The target is a bacterial DUF5680 domain-containing protein.

Target sequence: MDALEEFILEAKSHCYIGRGPKNRQSCRPGSHDLSFQKANFSYLDSYFGGTDFMGQETVWRDEIPVWGMNYYGKILKDDLLTAEMAGRIITTSLQALYQQGRFLGGFQQEVEGFHYSDHSEGSYQRFTGVETIRLNTTLLYQFDYHGGMIRP

Starting minibinder sequence: NSSSSSGLLFYMMNIAMGMAMSGESEEEVREFAEELDEEELEQMIKVAKDEAEYSLEQYKEHYKKILKTAEEVYEERFS

Co-folded model of the target and the binder:
């Protein structure tokens, strides 16, 4: 795993807001911002919403953007899946995936009777993917993403 | 109004996940919690409590420590 791919995984696993004054200051009106920095790499995940989500993750190397991912997610049946339940299923599933040392390549599990699924094509260099949560055959949540390297 | 609470909830879930997976020290968790307003800190406590029960076994003790620190800060600042 090269240094960029390794950093992306570490950042996704360990997202921090910055510390000190203005660390919680959003970079866009109304966004929620999560950051991580190590050595000459920095990472920002900036998104809007809470039941619908739209946002992006960006990695800089030496303050130059080199990688990014856009995403949009939506809770489709909020009478069956609350934002709290969705968040719990998603965070548990992402923890399990990242613990395997990857953020792509597919993953599925059952959590609290719900079926979480992530499917992707490509590599960290260029990829598309989708996460879903189902209860039986009913689709309750869908999250679409795509991204890759940004060459200067 | 409650959609704005959902945004904060999801935000706090991501932060707590990062803290738990990184093994953030008590000092680091306290420093973060000290900068939150009351509503934000209440959400942090709610998230940490839920995750201490429902997260992967290897992270439950980390979430319990986050919860204890957040509750201590809450009592110090808002009780």
């Amino acid at each position: 795993m090269d240094a960029l791919e390794e950093f992306i995984l570490e950042a996704k696993s360990h997202c921090y807001i910055g510390r000190g004054p203005k660390n919680r200051q959003s970079c866009r009106p109304g966004s929620h911002d999560l950051s991580f920095q190590k050595a000459n790499f920095s990472y920002l995940d900036s998104y809007f919403g809470g039941t619908d989500f739209m946002g992006q993750e960006t990695v800089w190397r030496d303050e130059i953007p080199v990688w990014g991912m856009n995403y949009y997610g939506k809770i489709l049946k909020d009478d069956l899946l609350t934002a709290e339940m969705a968040g719990r299923i998603i965070t548990t599933s992402l923890q399990a995936l990242y613990q395997q040392g990857r953020f792509l390549g597919g993953f599925q599990q059952e959590v609290e009777g719900f079926h979480y699924s992530d499917h992707s094509e490509g590599s960290y260099q260029r990829f598309t993917g989708v996460e879903t949560i189902r209860l039986n055959t009913t689709l309750l949540y869908q999250f679409d993403y795509h991204g890759g390297m940004i060459r200067p | 109004n409650s959609s704005s609470s959902s945004g904060l909830l999801f935000y706090m879930m991501n932060i707590a996940m990062g803290m738990a997976m990184s093994g953030e020290s008590e000092e680091e968790v306290r420093e973060f919690a000290e900068e939150l307003d009351e509503e934000e800190l209440e959400q942090m406590i709610k998230v940490a409590k839920d995750e201490a029960e429902y997260s992967l076994e290897q992270y439950k003790e980390h979430y319990k420590k986050i919860l204890k620190t957040a509750e201590e800060v809450y009592e110090e600042r808002f009780s």

All structures and outcomes here are computed, with effects on binding judged from predicted complexes rather than measured.

The first design makes two substitutions in the binder, Glu28→Leu/Leu56→Ile. Glu28, in helix 2, only grazes the target's Arg19, while Leu56 sits in a loop and packs against the target's Thr92, Gln95 and Ala96. The design scores far below the starting sequence, which remains the current lead. No reliable binding pose emerges. Leu56 has more contacts to lose, so its change of shape is the likelier cause, but the two effects cannot be separated.

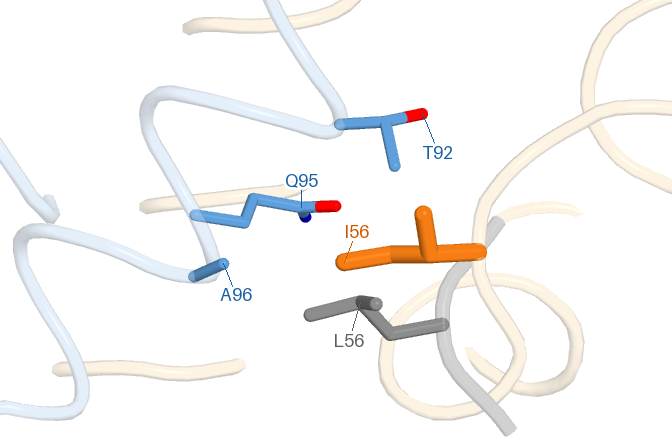
Leu56→Ile laid onto the earlier pose beside target Thr92, Gln95 and Ala96, with the old side chain gray, the new one orange and target residues blue. In every panel, a dashed line is a polar contact in that particular model; only those that persist from model to model count as bonds in the text.

Next comes Tyr11→Asp/Glu24→Gln. Tyr11, in helix 1, lies against the target's His32 and Leu34 and hydrogen-bonds to its Asp33 and Tyr47. Glu24, in the following loop, rests on the target's Tyr16 and forms a salt bridge with its Arg19. This pair also scores far below the lead, and the complex cannot be modelled with confidence. Aspartate probably cannot replace the ring's broad packing surface, and glutamine gives up the charge needed for the salt bridge.

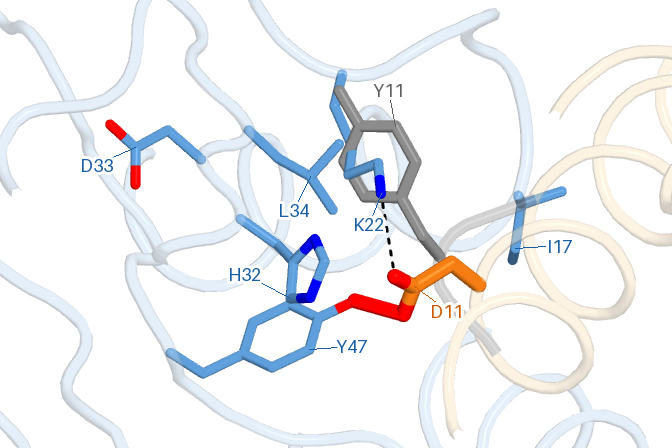
Tyr11→Asp, with target residues including His32, Asp33, Leu34 and Tyr47.

Gly18→Ser/Met21→Phe alters neighbouring turns of helix 1. Gly18 lightly touches the target from Ser13 to Tyr16, and Met21 packs against the target's Ser13 and Gln95. The result is far below the lead, with no dependable pose. Both substitutions add bulk close to the target, so crowding at either site is plausible.

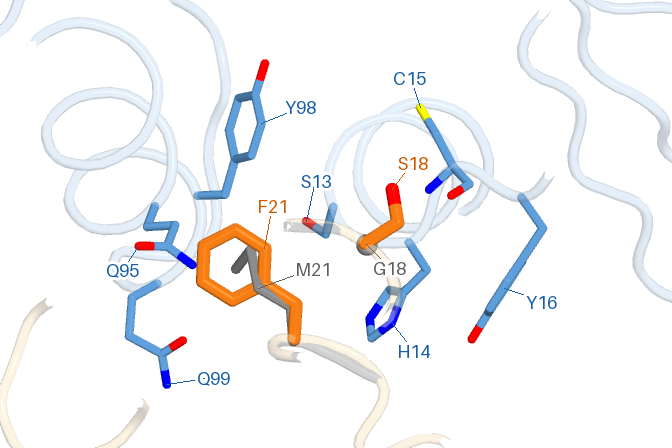
Met21→Phe and Gly18→Ser laid onto the earlier pose, with target Ser13 to Tyr16, Gln95, Tyr98 and Gln99.

Leu8→Thr changes a single helix 1 residue that just brushes the target's His32. It scores far below the lead, and the binder's placement becomes uncertain. So slight a contact does not explain this. Threonine is less hydrophobic and a poorer helix former than leucine, so it may unsettle the binder itself.

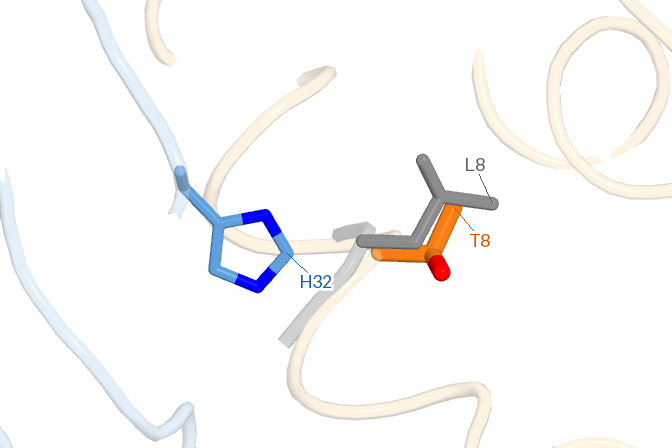
Leu8→Thr beside target His32.

In Glu35→Met/Leu56→Ile, the helix 2 glutamate has only marginal contact with the target's Gly20 and Arg24, and Leu56 again starts from its seat on Thr92, Gln95 and Ala96. The design lands far below the lead and yields no trustworthy complex. Ile56 has now accompanied two such outcomes, which adds to the suspicion without isolating it.

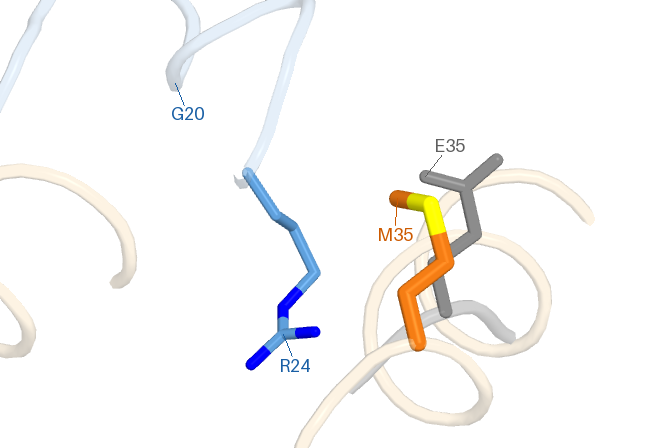
Glu35→Met near target Gly20 and Arg24.

Leu9→Arg/Glu28→Lys replaces a helix 1 leucine that packs on the target's Glu84, along with the glutamate at the edge of its Arg19. This scores far below the lead, without a convincing pose. Arginine might have paired with Glu84, but the leucine's nonpolar packing may matter more, and Lys28 could be repelled by Arg19.

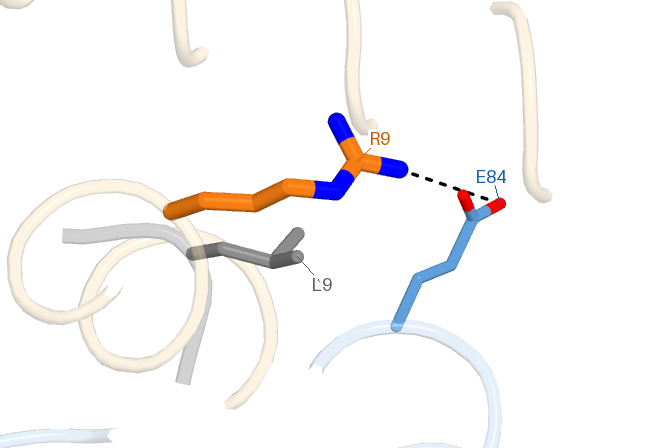
Leu9→Arg beside target Glu84.

Phe32→Tyr/Glu35→Lys stays within helix 2, where Phe32 leans on the target's Ile17 and Glu35 skims its Gly20 and Arg24. The design scores about level with the lead and is not kept. Neither new side chain holds a steady target contact, while the binder's Leu9 and Phe10 both pick up the target's Ala83, and Phe10 also reaches its Gly50. Either the helix 2 contacts contribute little here, or the gains on helix 1 offset them.

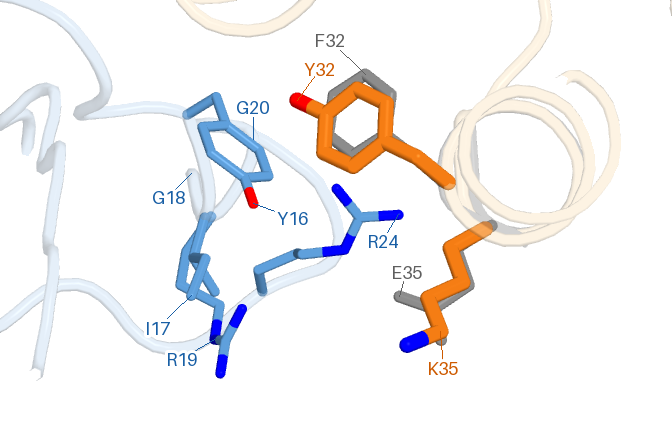
Glu35→Lys and Phe32→Tyr, with target Tyr16 to Gly20 and Arg24.

With Phe32→Met/Tyr59→His, the ring against Ile17 is replaced together with a helix 4 tyrosine that packs on the target's Gln95 and hydrogen-bonds to its Gln99. The design falls far below the lead, and no pose is well defined. Since position 32 has just given up its contact without a net penalty, the shorter reach of His59 is the more likely problem, though methionine could also disturb the binder's own packing.

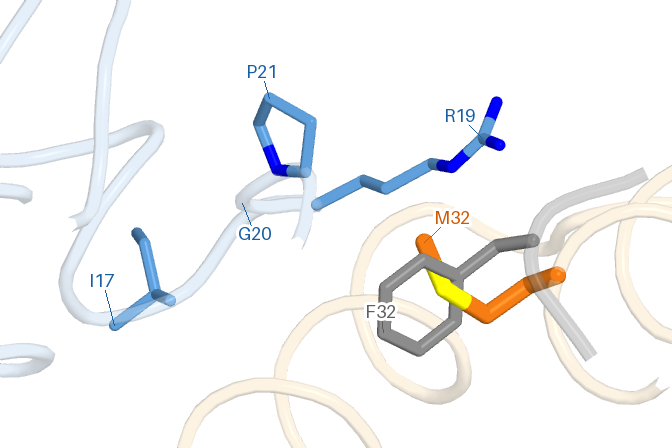
Phe32→Met, with target Ile17, Arg19, Gly20 and Pro21.

Val29→Ile/Asp50→Ser pairs a helix 2 residue that has no steady target contact with a helix 3 aspartate lying near the target's Glu84. It scores above the lead, and both substitutions are carried forward in the new lead. Ile29 still makes no lasting contact, Ser50 lightly touches the target's Glu84 and Arg88, and the binder's Met21 gains packing on the target's Tyr98. Relief of the repulsion between two negative charges is the simplest explanation, although Ile29 may help within the binder.

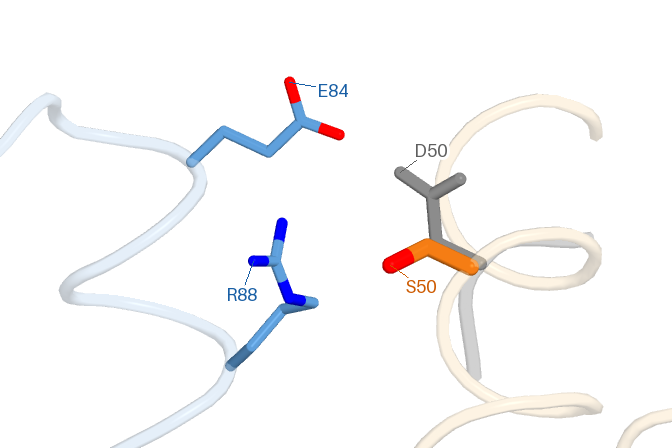
Asp50→Ser near target Glu84 and Arg88.

The next design is Leu9→Lys/Ser22→Arg. In the current lead, Leu9 packs on the target's Ala83 and Glu84, and Ser22, late in helix 1, sits against its His14. The design scores far below the lead, with no settled pose. A positive residue at position 9 has again brought no benefit despite the nearby glutamate, and arginine may be too large for the space by His14.

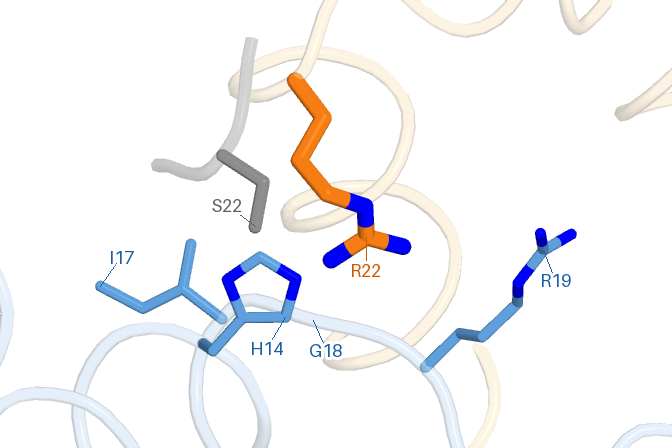
Ser22→Arg, with target His14, Ile17, Gly18 and Arg19.

Met21→Ala/Ser55→Met involves the methionine that now packs on the target's Ser13, Gln95 and Tyr98, with its backbone hydrogen-bonded to His14. Ser55, in a loop, only grazes the target's Thr92 and Gln95. Far below the lead is where this one scores, and its pose is unreliable. Alanine would lose most of the methionine's packing, while Met55 might crowd the target helix.

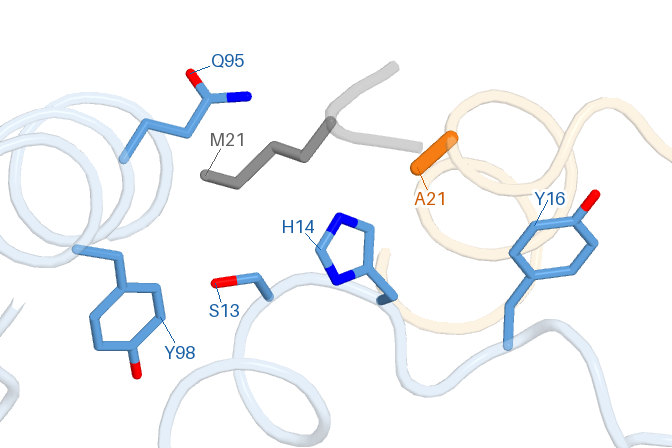
Met21→Ala laid onto the earlier pose, with target Ser13, His14, Tyr16, Gln95 and Tyr98.

In Ile15→Asp/Glu24→Ala, the helix 1 isoleucine packs against the target's Tyr16 and Leu34, and Glu24 both touches and hydrogen-bonds to the same Tyr16. The pair scores far below the lead and gives no credible complex. Aspartate would put a charge on a hydrophobic patch, and alanine cannot make the side-chain hydrogen bond, so both probably weaken the predicted hold on Tyr16.

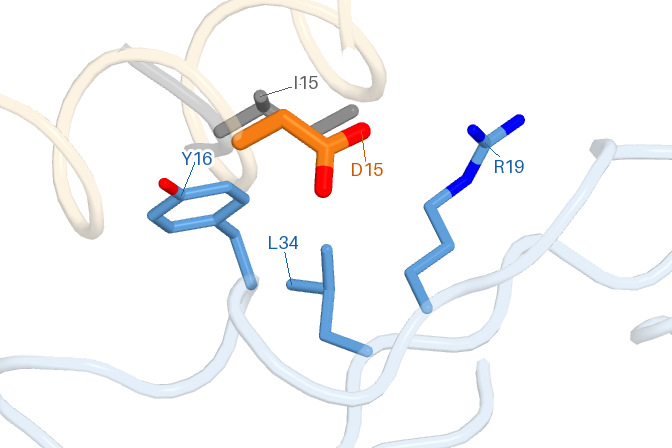
Ile15→Asp laid onto the earlier pose, with target Tyr16, Arg19 and Leu34.

Met21→Gln/Glu35→Phe returns to the methionine on the target's Ser13, Gln95 and Tyr98, and adds a change at Glu35, which has no steady target contact in this lead. It too scores far below the lead, with the binder's position in doubt. Glutamine has roughly methionine's length but a polar tip, which may suit this site less well. The phenylalanine's share is unknown.

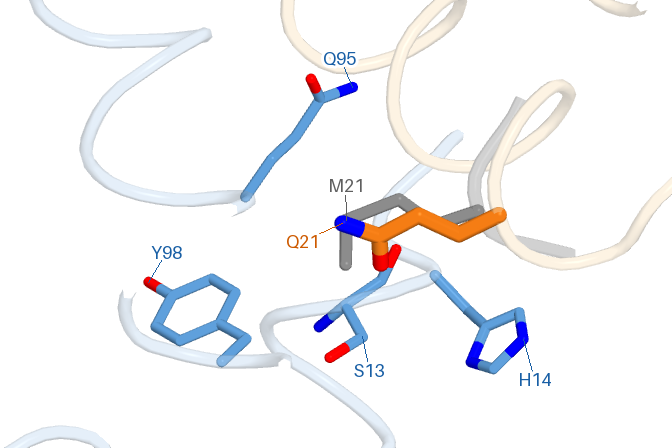
Met21→Gln, with target Ser13, His14, Gln95 and Tyr98.

Met13→Tyr/Ser22→Gly changes two helix 1 residues, Met13 lying against the target's Glu84 and Gly87, and Ser22 against its His14. The design scores above the lead and replaces it, bringing both substitutions along. Tyr13 packs on the target's Gly87 and Arg88 and hydrogen-bonds to the backbone of Glu84. Gly22 keeps only a light touch on His14, and the binder's Phe32 gains the target's Tyr16. A flat ring plausibly fits the space that a glycine leaves on the target helix, and Gly22 may allow a closer approach, but neither can be credited alone.

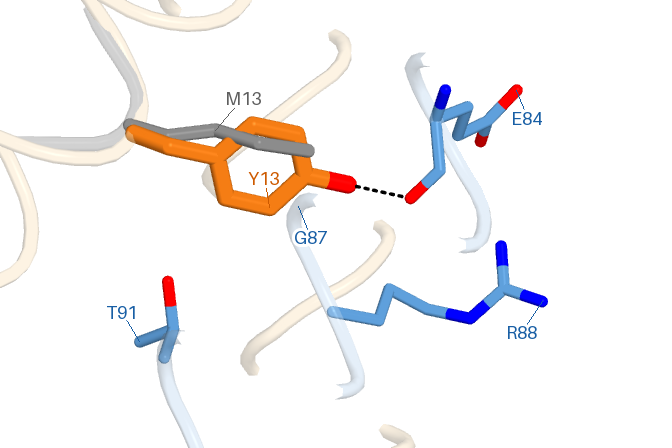
Met13→Tyr, with target Glu84, Gly87, Arg88 and Thr91.

Asn14→Phe is a single substitution in helix 1, at a polar residue packed against the target's Leu34. It scores far above the lead and becomes the new lead. Phe14 packs on the target's Ile90 and Thr91 instead. Nearby, the binder's Met17 gains the target's Leu94 and Tyr13 packs on Glu84, though Met21 loses Tyr98. Here the predicted gain belongs to one residue, most likely because the ring fills a hydrophobic hollow that asparagine suited poorly.

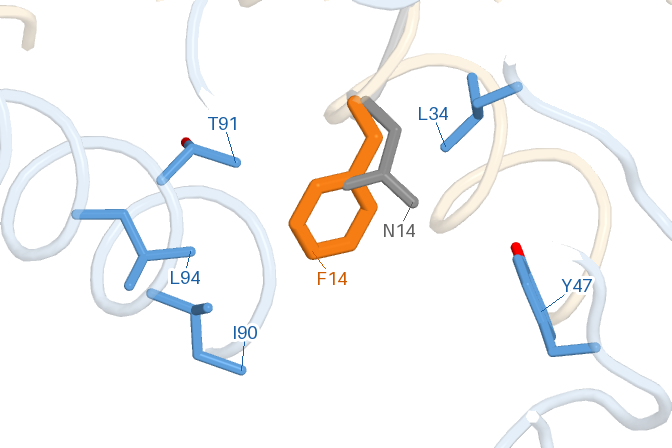
Asn14→Phe among target Leu34, Tyr47, Ile90, Thr91 and Leu94.

Met21→Gln/Glu28→Asp follows. Met21 currently packs on the target's Ser13 and Gln95 and keeps its backbone bond to His14, while Glu28 has no steady target contact. The design scores below the lead, so it is set aside. Gln21 retains Gln95 and the His14 bond and adds a hydrogen bond to the backbone of Ser13, and Asp28 just reaches the target's Tyr16. The extra bond may not repay the cost of shielding a polar group from water, though aspartate could also weaken helix 2.

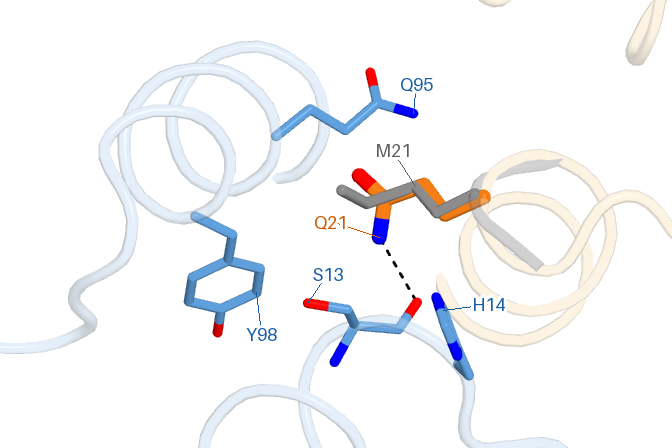
Met21→Gln beside target Ser13, His14, Gln95 and Tyr98.

Glu40→His/Tyr63→Ile concerns two polar contacts, the salt bridge from Glu40 in helix 3 to the target's Arg24 and the hydrogen bond from Tyr63 in helix 4 to its Gln95. This design scores far below the lead. Neither new residue maintains contact with the target, although the binder's Phe14 gains Leu94. The loss of the two polar links probably accounts for the drop, in unknown proportions.

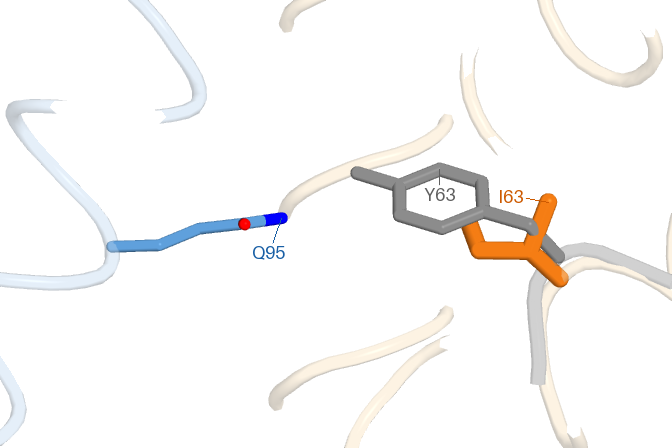
Tyr63→Ile near target Gln95.

In Phe10→Met/Leu56→Val, the helix 1 ring packs on the target's Phe53, Ala86, Gly87 and Ile90, and Leu56 on its Thr92, Gln95 and Ala96. The design scores about even with the lead, which stays in place. Met10 trades Ile90 for Ala83, and the binder's Phe14 picks up Phe53. Val56 loses Thr92 but keeps the other two partners and makes a backbone hydrogen bond to Gln95. Both sites seem to accept another hydrophobic residue in this lead. Valine branches next to the backbone just as isoleucine does, so branching alone is a poor explanation for the earlier Ile56 results.

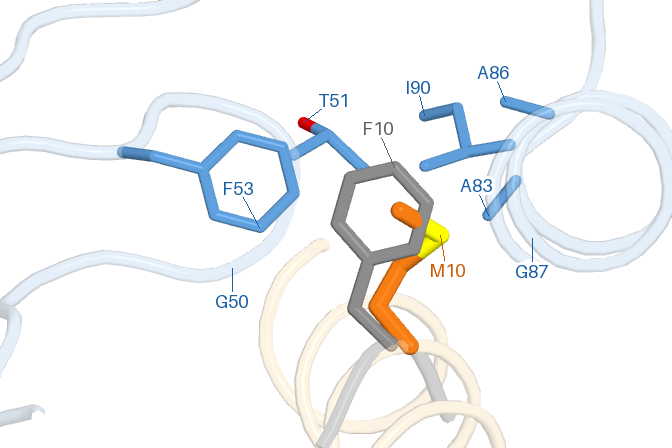
Phe10→Met, with target residues including Phe53, Ala83, Ala86, Gly87 and Ile90.

The best design overall carries Met13→Tyr/Asn14→Phe/Ser22→Gly/Val29→Ile/Asp50→Ser. It scores far above the start, and its interface is predicted with confidence.

Final sequence: NSSSSSGLLFYMYFIAMGMAMGGESEEEIREFAEELDEEELEQMIKVAKSEAEYSLEQYKEHYKKILKTAEEVYEERFS

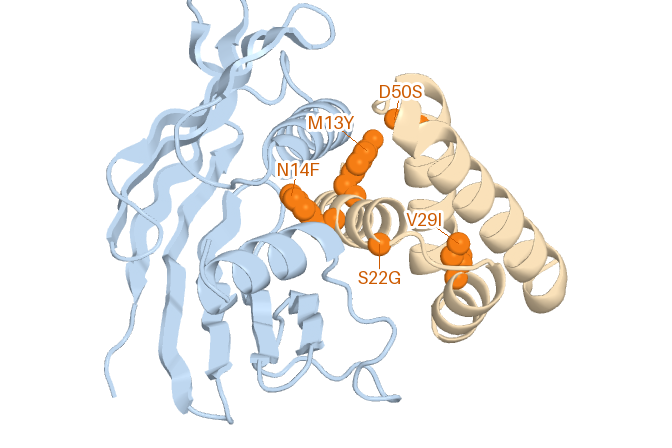
The final complex, with the target pale blue, the binder pale orange and side chains that differ from the start as orange spheres.

For this target, the predictions favor a binder whose first helix presents large hydrophobic and aromatic side chains. The clearest case is phenylalanine at position 14, against the target's Ile90 and Thr91. Around it, the favored arrangement has Tyr13 over the target's Gly87 and Arg88, Phe10 or perhaps methionine on its Phe53, and Tyr11 along its His32 to Leu34. The binder's Leu9, Ile15, Met17 and Met21 extend this surface, and a compact hydrophobic residue at 56 covers the target's Gln95 and Ala96.

At the edges, the predictions favor keeping Glu24 on the target's Tyr16, Glu40 paired with its Arg24, and Tyr59 and Tyr63 around its Gln95 and Gln99. They also favor small residues at binder positions 18 and 22, and a neutral one at 50, beside the target's Glu84. The changes to avoid are charges at binder positions 9, 11 and 15, threonine at 8, and phenylalanine, alanine or glutamine at 21, with isoleucine at 56 also suspect. Apart from Phe14 and Thr8, these preferences rest on paired substitutions or modelled contacts and are correspondingly less certain.